# Designing a minibinder against UDP-3-O-(3-hydroxymyristoyl)glucosamine N-acyltransferase

The target is a bacterial UDP-3-O-(3-hydroxymyristoyl)glucosamine N-acyltransferase.

Target sequence: MILEDDVEIGANTTIDRSRFKSTIIRKGAKIDNLVQIAHNVEIGEHNAIAAQTGIAGSAKTGKHVMLGGQVGILGHVELDNHVRIATRGGASKYLKAGEYRGSPAIPIADYNRQEVHVRKLKDYIARIKELEKKLDELQAQ

Starting minibinder: DHDHLRLDLSIRPVNPDGTPLAPGMRSDVRYATAQLLRNGRVVEDVERPLYTREEQRRFREYVARLMQ

The predicted pose of the binder on its target:
Amino acid sequence: MILEDDVEIGANTTIDRSRFKSTIIRKGAKIDNLVQIAHNVEIGEHNAIAAQTGIAGSAKTGKHVMLGGQVGILGHVELDNHVRIATRGGASKYLKAGEYRGSPAIPIADYNRQEVHVRKLKDYIARIKELEKKLDELQAQ
Amino acid sequence: DHDHLRLDLSIRPVNPDGTPLAPGMRSDVRYATAQLLRNGRVVEDVERPLYTREEQRRFREYVARLMQ
């Protein structure tokens, strides 16, 4: 394990041991309370990681990354420099520089309505393709 | 593959008298806690103020060695 200068770590934050590669927390990283840092993780310079975020094994963050509270970073995922993830967001693949979010709360009736439409997406796509074919046929006339 | 190690670690800024730092305030003093668990059992438990950058550096090196 390597901890560089000016690292701050909140209460009850836990770091698991790296077997052959060190977990590294680079200069100026500010890690809040109750963060889990798995083995073989690299936290880039000047990262800000809010409470209850979890970073799975072999994940890596670039410089100036900002993670909101209760963010999840999957194993072996790399975040580029200047990635910002809002609270309760998750990263399951490489993210280029930018701002990201997922799963905001909405009224339950709206959520249920959306889920009905999501389940029908294949039907909507088939309907659209059928209408496009009919339109092409009419235009060929 | 031998022993599972988990380090419960805190290095936080505090007022020089050890009291909690108000939000948005800065301090050069840190308060550090480290608890090392080996296979779920506490084998190291330290808690101390770090008044100087040298003490902070020595503490970071100490906990890094615990995890080797």

All structures and binding effects here are computed rather than measured, so they may be mistaken.

## p.Ile11Tyr

What happens when an aromatic ring joins the binder's first strand? Ile11 sits there, sharing a backbone hydrogen bond with the target's Ile9.

Predicted affinity decreases, so the starting sequence remains the working design. Tyr11 keeps the bond and packs against the target's Val7 and Ile9, but other contacts disappear, including the salt bridge from binder Arg30 to target Glu8. The ring may fit only by disturbing its neighbors.

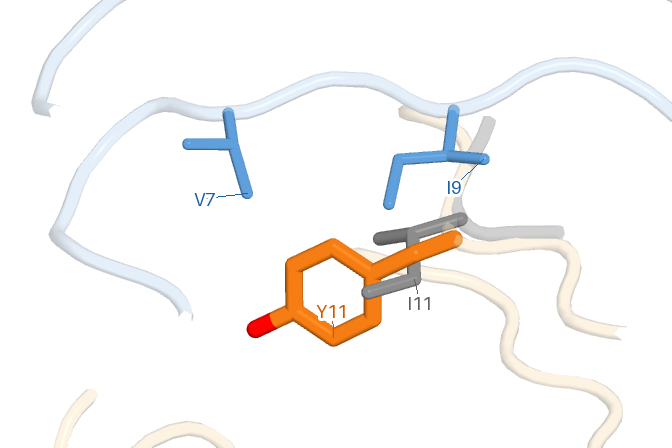
The p.Ile11Tyr site with target Val7 and Ile9, showing the old side chain in gray, the new one in orange and target residues in blue. Dashes in these pictures mark polar contacts in a single prediction; some don't hold up in repeat predictions, and the text doesn't count them.

## p.Arg12Lys

Does it matter which positive residue comes next in the strand? The binder's Arg12 rests against the target's Gly10.

Predicted affinity is essentially unchanged, and Arg12 stays. Lysine makes the same contact, which suggests that either long side chain can cover this glycine.

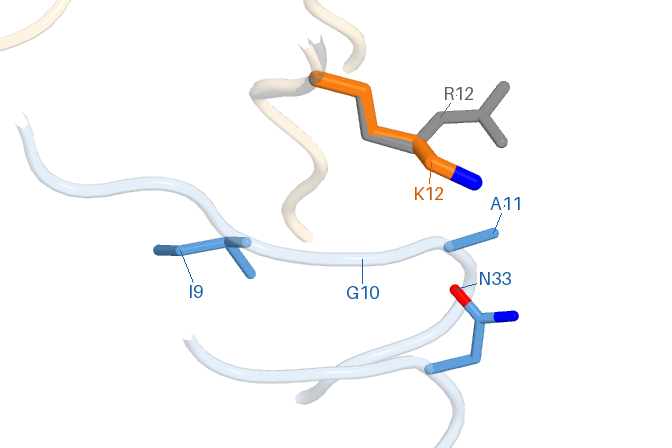
The p.Arg12Lys site with target Ile9, Gly10, Ala11 and Asn33.

## p.Asp3Asn, p.Arg12Ser, p.Arg53Glu and p.Arg60Asn

What follows from changing several charges at once? The binder's loop residue Asp3 grazes target Arg17, and Arg12 covers Gly10. From the binder's helix, Arg53 and Arg60 form salt bridges with target Asp6 and Asp5, respectively, and Arg60 also packs and hydrogen-bonds at Leu3 and Glu4.

The result is a large predicted loss, with no reliable bound arrangement, and the candidate is dropped. Removing positive charge and adding a glutamate beside an acidic patch is a plausible cause, though no single mutation can be blamed.

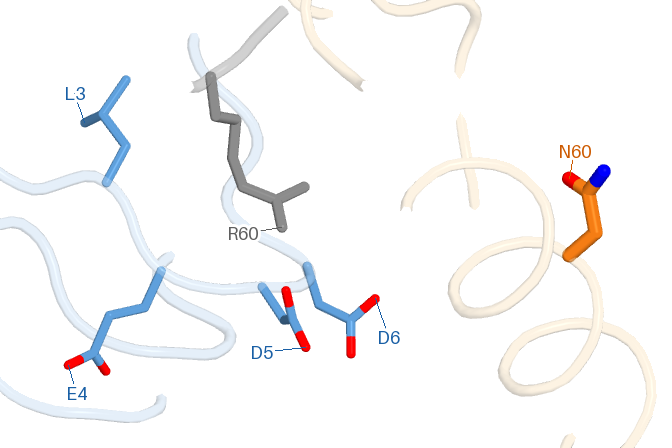
The p.Arg60Asn site, overlaid on the earlier design's pose, with target Leu3, Glu4, Asp5 and Asp6.

## p.Arg30Tyr

How does tyrosine compare with arginine on the binder's second strand? Arg30 forms a salt bridge with the target's Glu8.

By the model, this candidate is about as likely to bind, so Arg30 remains. Tyr30 hydrogen-bonds to Glu8 and packs against it, apparently a fair exchange for the charge pair.

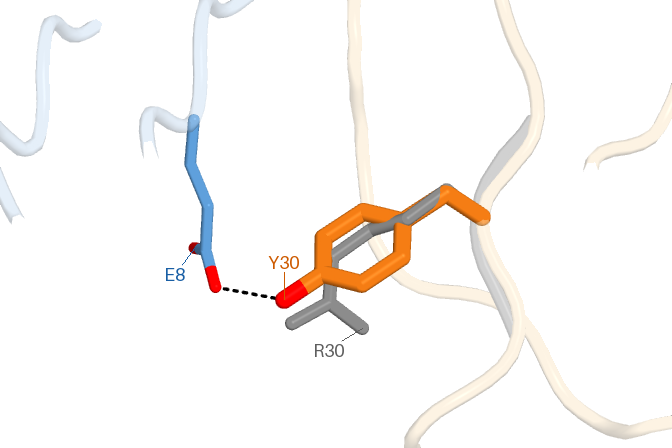
The p.Arg30Tyr site with target Glu8.

## p.Met67Lys

What does a charge do near the end of the binder's helix? Met67 lies against the target's Met1, Asp16 and Arg17.

Predicted affinity decreases sharply, and the mutation is discarded. The model cannot place this binder with confidence. Although lysine could in principle pair with Asp16, its charge probably sits poorly between oily Met1 and positive Arg17.

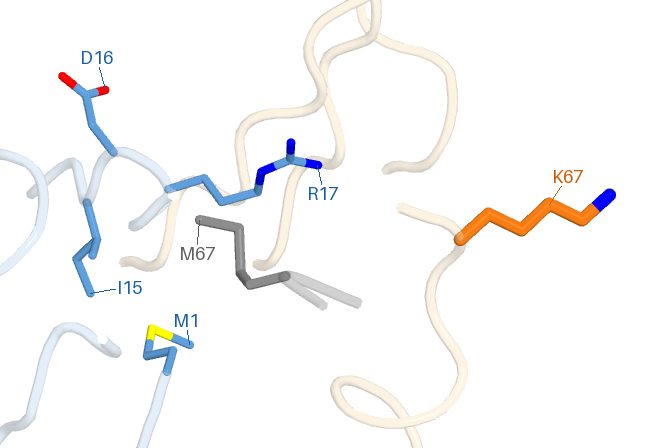
The p.Met67Lys site, overlaid on the earlier design's pose, with target Met1, Ile15, Asp16 and Arg17.

## p.Arg6Tyr, p.Leu7Phe, p.Arg53Tyr and p.Ala64Lys

How does the interface respond to added rings and a lysine? In the binder's strand, Arg6 packs on target Thr14 and pairs with Asp16, while Leu7 touches Met1 and shares a backbone bond with Ile15. In the helix, Arg53 pairs with target Asp6, and Ala64 brushes Met1.

The combination is expected to reduce affinity and is set aside. Phe7 keeps leucine's contacts, Tyr53 hydrogen-bonds to target Asp5, and Lys64 reaches Ile2. However, both replaced arginines' salt bridges are gone, and binder Arg30, now paired with Asp6, comes close to the target's like-charged Lys30. These electrostatic costs may outweigh the new contacts.

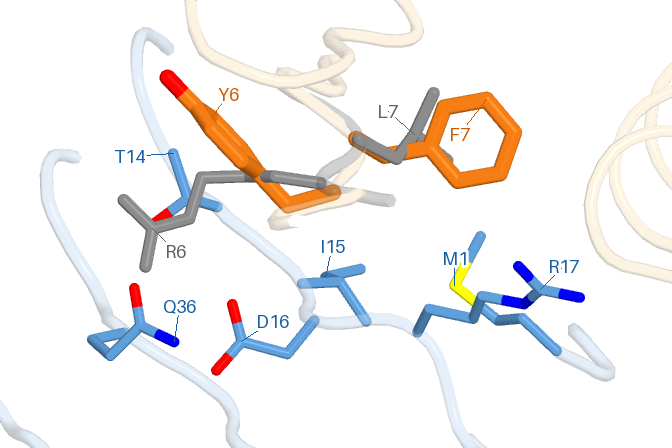
The p.Leu7Phe and p.Arg6Tyr sites with target Met1, Thr14, Ile15, Asp16, Arg17 and Gln36.

## p.Asp1Glu, p.Asp8Ala, p.Arg60Phe and p.Ala64Glu

What if changes span the binder's tip, strand and helix? Asp1 skims target Arg19, Asp8 packs on Asn12 and Thr14, Arg60 engages Leu3 through Asp5, and Ala64 lightly touches Met1.

Predicted affinity holds about level, and the working design stands. Glu1 has no lasting contact and Ala8 hardly reaches the target. Meanwhile, Phe60 packs on target Leu3, Glu4 and Val7, Glu64 bonds to the Leu3 backbone, and binder Arg57 takes over the salt bridge to Asp5. Gains and losses may cancel.

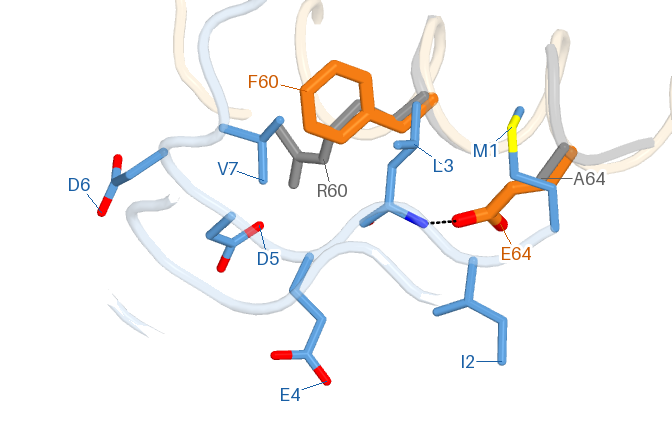
The p.Arg60Phe and p.Ala64Glu sites with the target stretch from Met1 to Val7.

## p.Met67Phe

How does a different hydrophobic shape behave at binder position 67? The methionine there contacts target Met1, Asp16 and Arg17.

The model finds this candidate less likely to bind, so Met67 stays. Phenylalanine keeps those partners and adds target Ile15, so the contacts alone do not explain the loss. Perhaps a flexible chain fits better than a rigid ring.

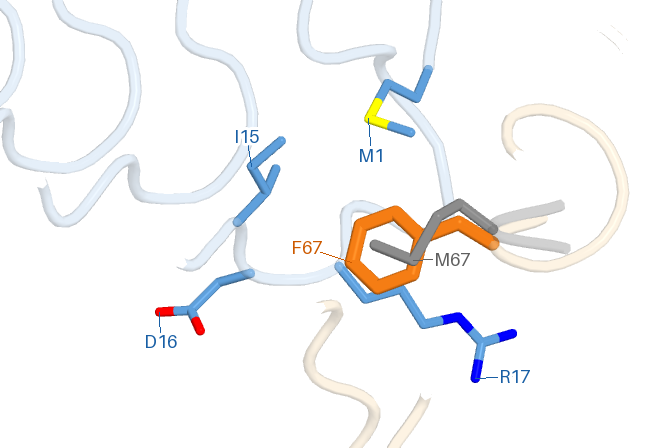
The p.Met67Phe site with target Met1, Ile15, Asp16 and Arg17.

## p.Asp8Asn

What does swapping an acid for its amide do in the first strand? The binder's Asp8 packs against the target's Asn12 and Thr14.

This is a predicted gain, and Asn8 enters the working design. It preserves the packing and adds a hydrogen bond to target Asn12. An amide can both donate and accept hydrogen bonds, which probably suits these neutral polar neighbors.

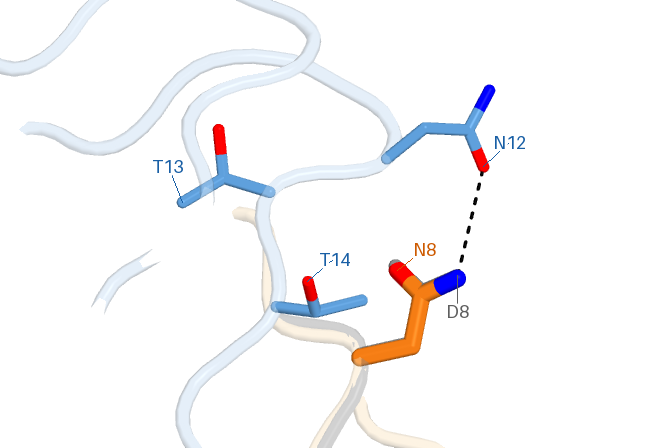
The p.Asp8Asn site with target Asn12, Thr13 and Thr14.

## p.Arg60Tyr

What happens when binder Arg60 changes on its own? It packs along target Leu3, Glu4 and Asp5, bonds to the Glu4 backbone and forms a salt bridge with Asp5.

Little changes in predicted affinity, and Arg60 is retained. Tyr60 settles against target Leu3 and Val7, while binder Arg57 again pairs with Asp5. As with phenylalanine, a ring seems tolerable here, perhaps because a neighbor supplies the charge.

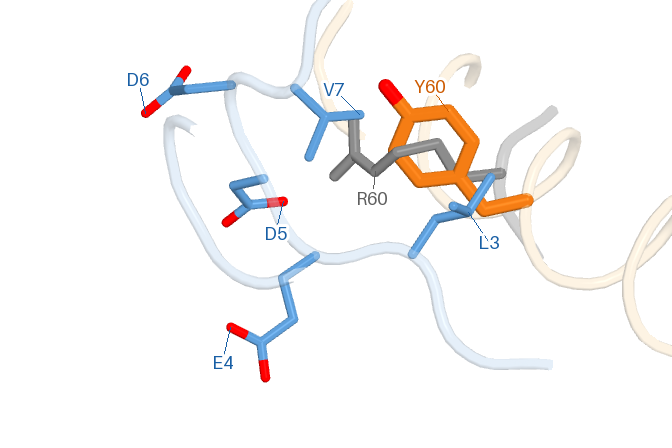
The p.Arg60Tyr site with target Leu3, Glu4, Asp5, Asp6 and Val7.

## p.Leu9Asn

How does a polar residue fare in the middle of the first strand? The binder's Leu9 packs on target Ile9 and shares a backbone hydrogen bond with Thr13.

By the model, the candidate is far less likely to bind, and it is not kept. No dependable pose emerges. Asparagine resembles leucine in size, but probably puts an unsatisfied amide against a hydrophobic surface, and it is also a poorer strand former.

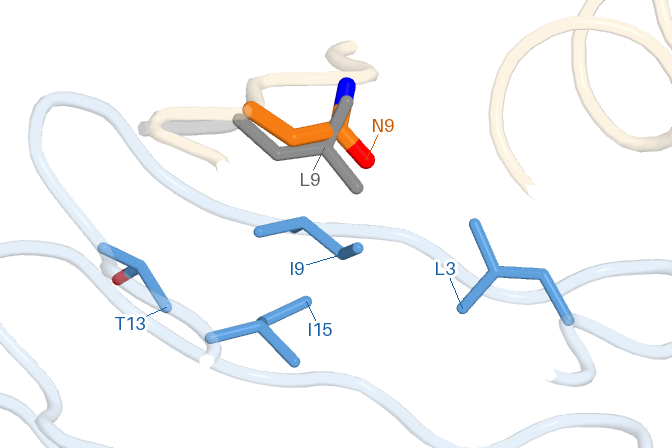
The p.Leu9Asn site with target Leu3, Ile9, Thr13 and Ile15.

## p.Asn8Ser, p.Ser10Ile, p.Pro13His and p.Met67Leu

What comes of altering the strand and the helix's end together? Binder Asn8 hydrogen-bonds to target Asn12, Ser10 bonds to the backbone of Ile9 and Gly10, Pro13 rests on Glu8, and Met67 meets Met1, Asp16 and Arg17.

A steep predicted loss follows, leaving the working design as it is. The bound arrangement is too uncertain to read contacts from. Positions 8 and 67 have each been sensitive alone, but the cause here cannot be isolated.

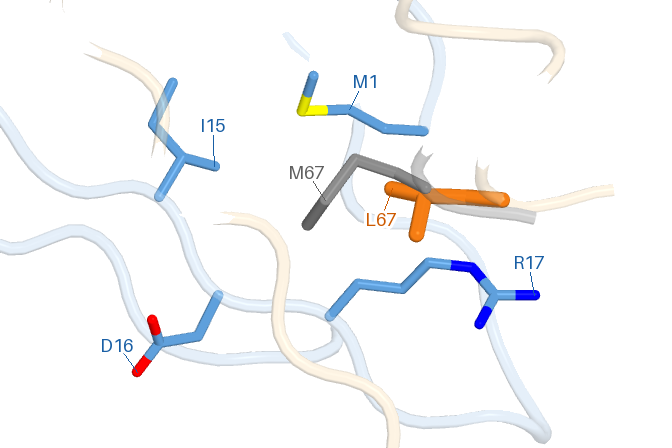
The p.Met67Leu site with target Met1, Ile15, Asp16 and Arg17.

## p.Leu5Ile

Does the position of a side chain's branch matter? Leu5, at the start of the binder's first strand, packs on target Arg17 and shares a backbone hydrogen bond with it.

The mutation is expected to enhance affinity and is carried forward. Ile5 makes the same contacts, so they offer no explanation. Isoleucine branches next to the backbone and tends to favor strands, which may steady the pairing.

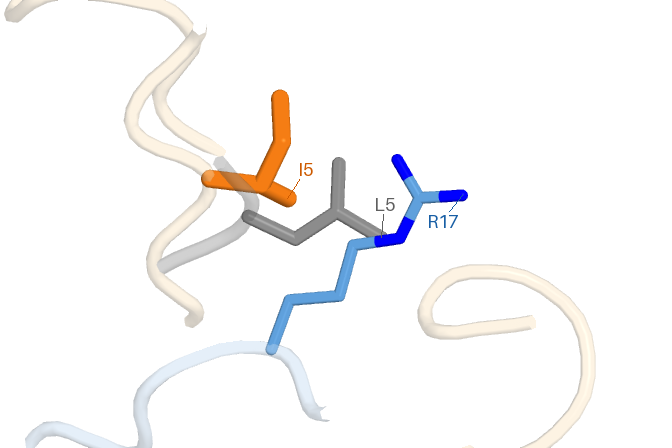
The p.Leu5Ile site with target Arg17.

## p.Ser10Met, p.Asp28Pro, p.Val63Leu and p.Ala64Ser

What is the effect of changes in strand, loop and helix together? Binder Ser10 bonds to the backbone of target Ile9 and Gly10, and loop residue Asp28 has no steady partner. Val63 packs on target Met1, which Ala64 only brushes.

Predicted affinity increases, and all four mutations join the working design. Met10 lies across target Gly10 and Ala11, Leu63 maintains the packing on Met1, and Ser64 hydrogen-bonds to the Met1 backbone. Pro28 stays clear of the target. The new packing and bond may both help, but their shares cannot be separated.

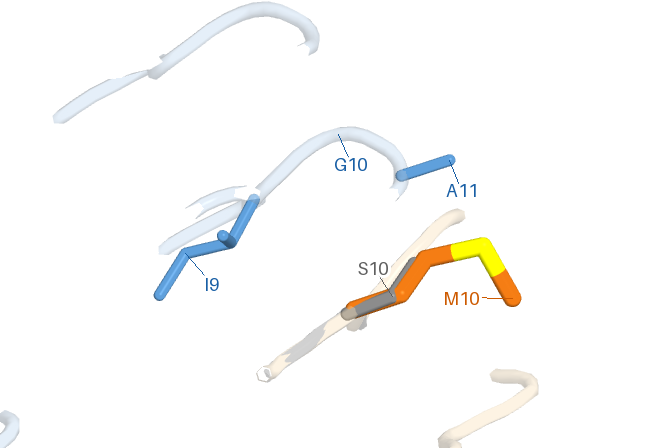
The p.Ser10Met site with target Ile9, Gly10 and Ala11.

## p.His4Lys

What does a lysine do in the loop before the first strand? The binder's His4 makes only glancing contact with target Asp16.

The predicted effect is neutral, so His4 stays. Lys4 finds no steady partner, suggesting that a nearby opposite charge is not enough to secure a salt bridge.

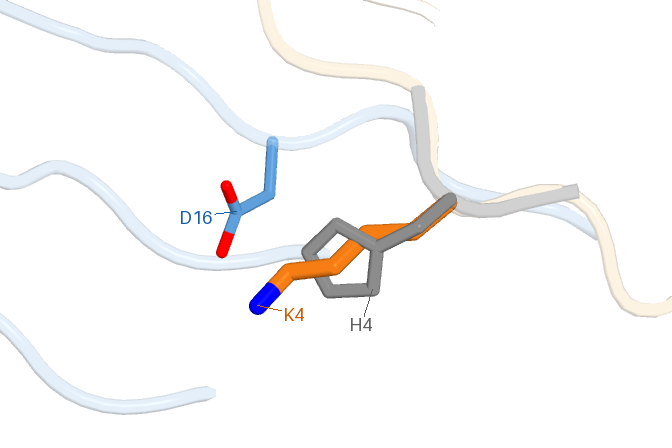
The p.His4Lys site with target Asp16.

## p.His2Pro, p.Met10Gly, p.Gln56Tyr and p.Ser64Ala

What happens when some side chains shrink and another grows? Binder His2 grazes target Arg19, Met10 covers Gly10 and Ala11, helix residue Gln56 has no lasting contact, and Ser64 bonds to the Met1 backbone.

This set is expected to reduce affinity greatly and is left behind. Tyr56 gains packing on target Asp5 and backbone bonds at Glu4 and Val7, and Pro2 still grazes Arg19. But binder Gly10 scarcely touches the target, and Ala64 loses the hydrogen bond. Glycine may also loosen the strand, although its role is not tested alone.

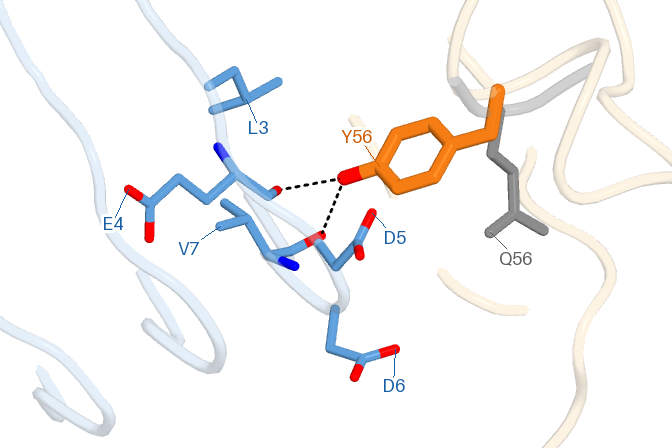
The p.Gln56Tyr site with target Leu3, Glu4, Asp5, Asp6 and Val7.

## p.His2Pro, p.Ile5Leu, p.Met10Ala and p.Leu63Val

How do two reversions combine with a proline and an alanine? Binder His2 skims target Arg19, Ile5 pairs with Arg17, Met10 packs on Gly10 and Ala11, and Leu63 touches Met1.

The outcome is a predicted loss, and the working design is unchanged. Pro2 now packs on target Arg19, and Leu5 and Val63 keep their partners, but Ala10 makes only faint contact. Undoing p.Leu5Ile, a predicted gain by itself, probably contributes, as may the thinner packing at position 10.

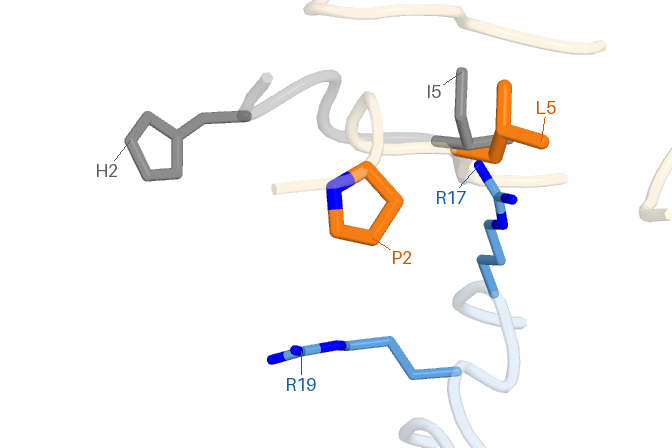
The p.Ile5Leu and p.His2Pro sites with target Arg17 and Arg19.

## The resulting design

The best design overall carries p.Leu5Ile, p.Asp8Asn, p.Ser10Met, p.Asp28Pro, p.Val63Leu and p.Ala64Ser. Its interface is modelled with confidence, and it is predicted to be far more likely to bind than the starting design.

Final sequence: DHDHIRLNLMIRPVNPDGTPLAPGMRSPVRYATAQLLRNGRVVEDVERPLYTREEQRRFREYLSRLMQ

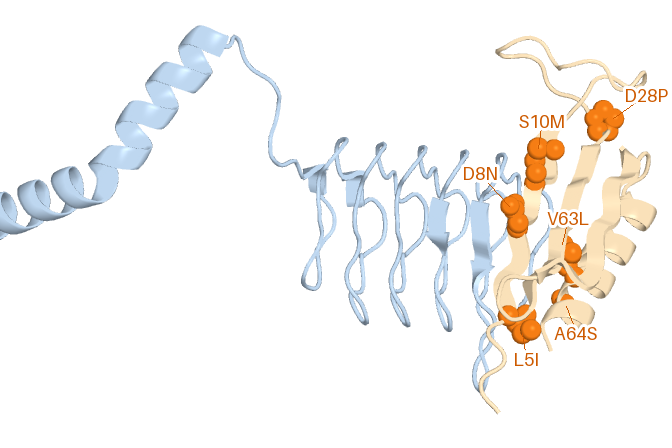
The whole final complex, with the target in pale blue, the binder in pale orange and side chains that differ from the start as orange spheres.

## What this target wants

The predictions favor a binder strand whose positions 5, 7, 9 and 11 form backbone hydrogen bonds with target Arg17, Ile15, Thr13 and Ile9. Aliphatic side chains suit these positions, especially isoleucine at 5 and leucine at 9. Between them, asparagine at 8 serves target Asn12, and methionine at 10 covers Gly10 and Ala11, though its support comes only from combined mutations.

On the binder's helix, the predictions favor flexible, uncharged Met67, with Leu63 and Ser64 completing the contacts around target Met1. The target's acids find partners in binder arginines: Arg6 for Asp16, Arg30 for Glu8, and Arg53 and Arg60 for the Asp5 and Asp6 patch. Tyrosine can stand in at 30 or 60, and lysine at 4 or 12, with no predicted benefit.

The changes to avoid, by the model, are asparagine at binder position 9, tyrosine at 11, and lysine or phenylalanine at 67. Combinations that remove several arginines or shrink position 10 are also disfavored, even when they add contacts elsewhere.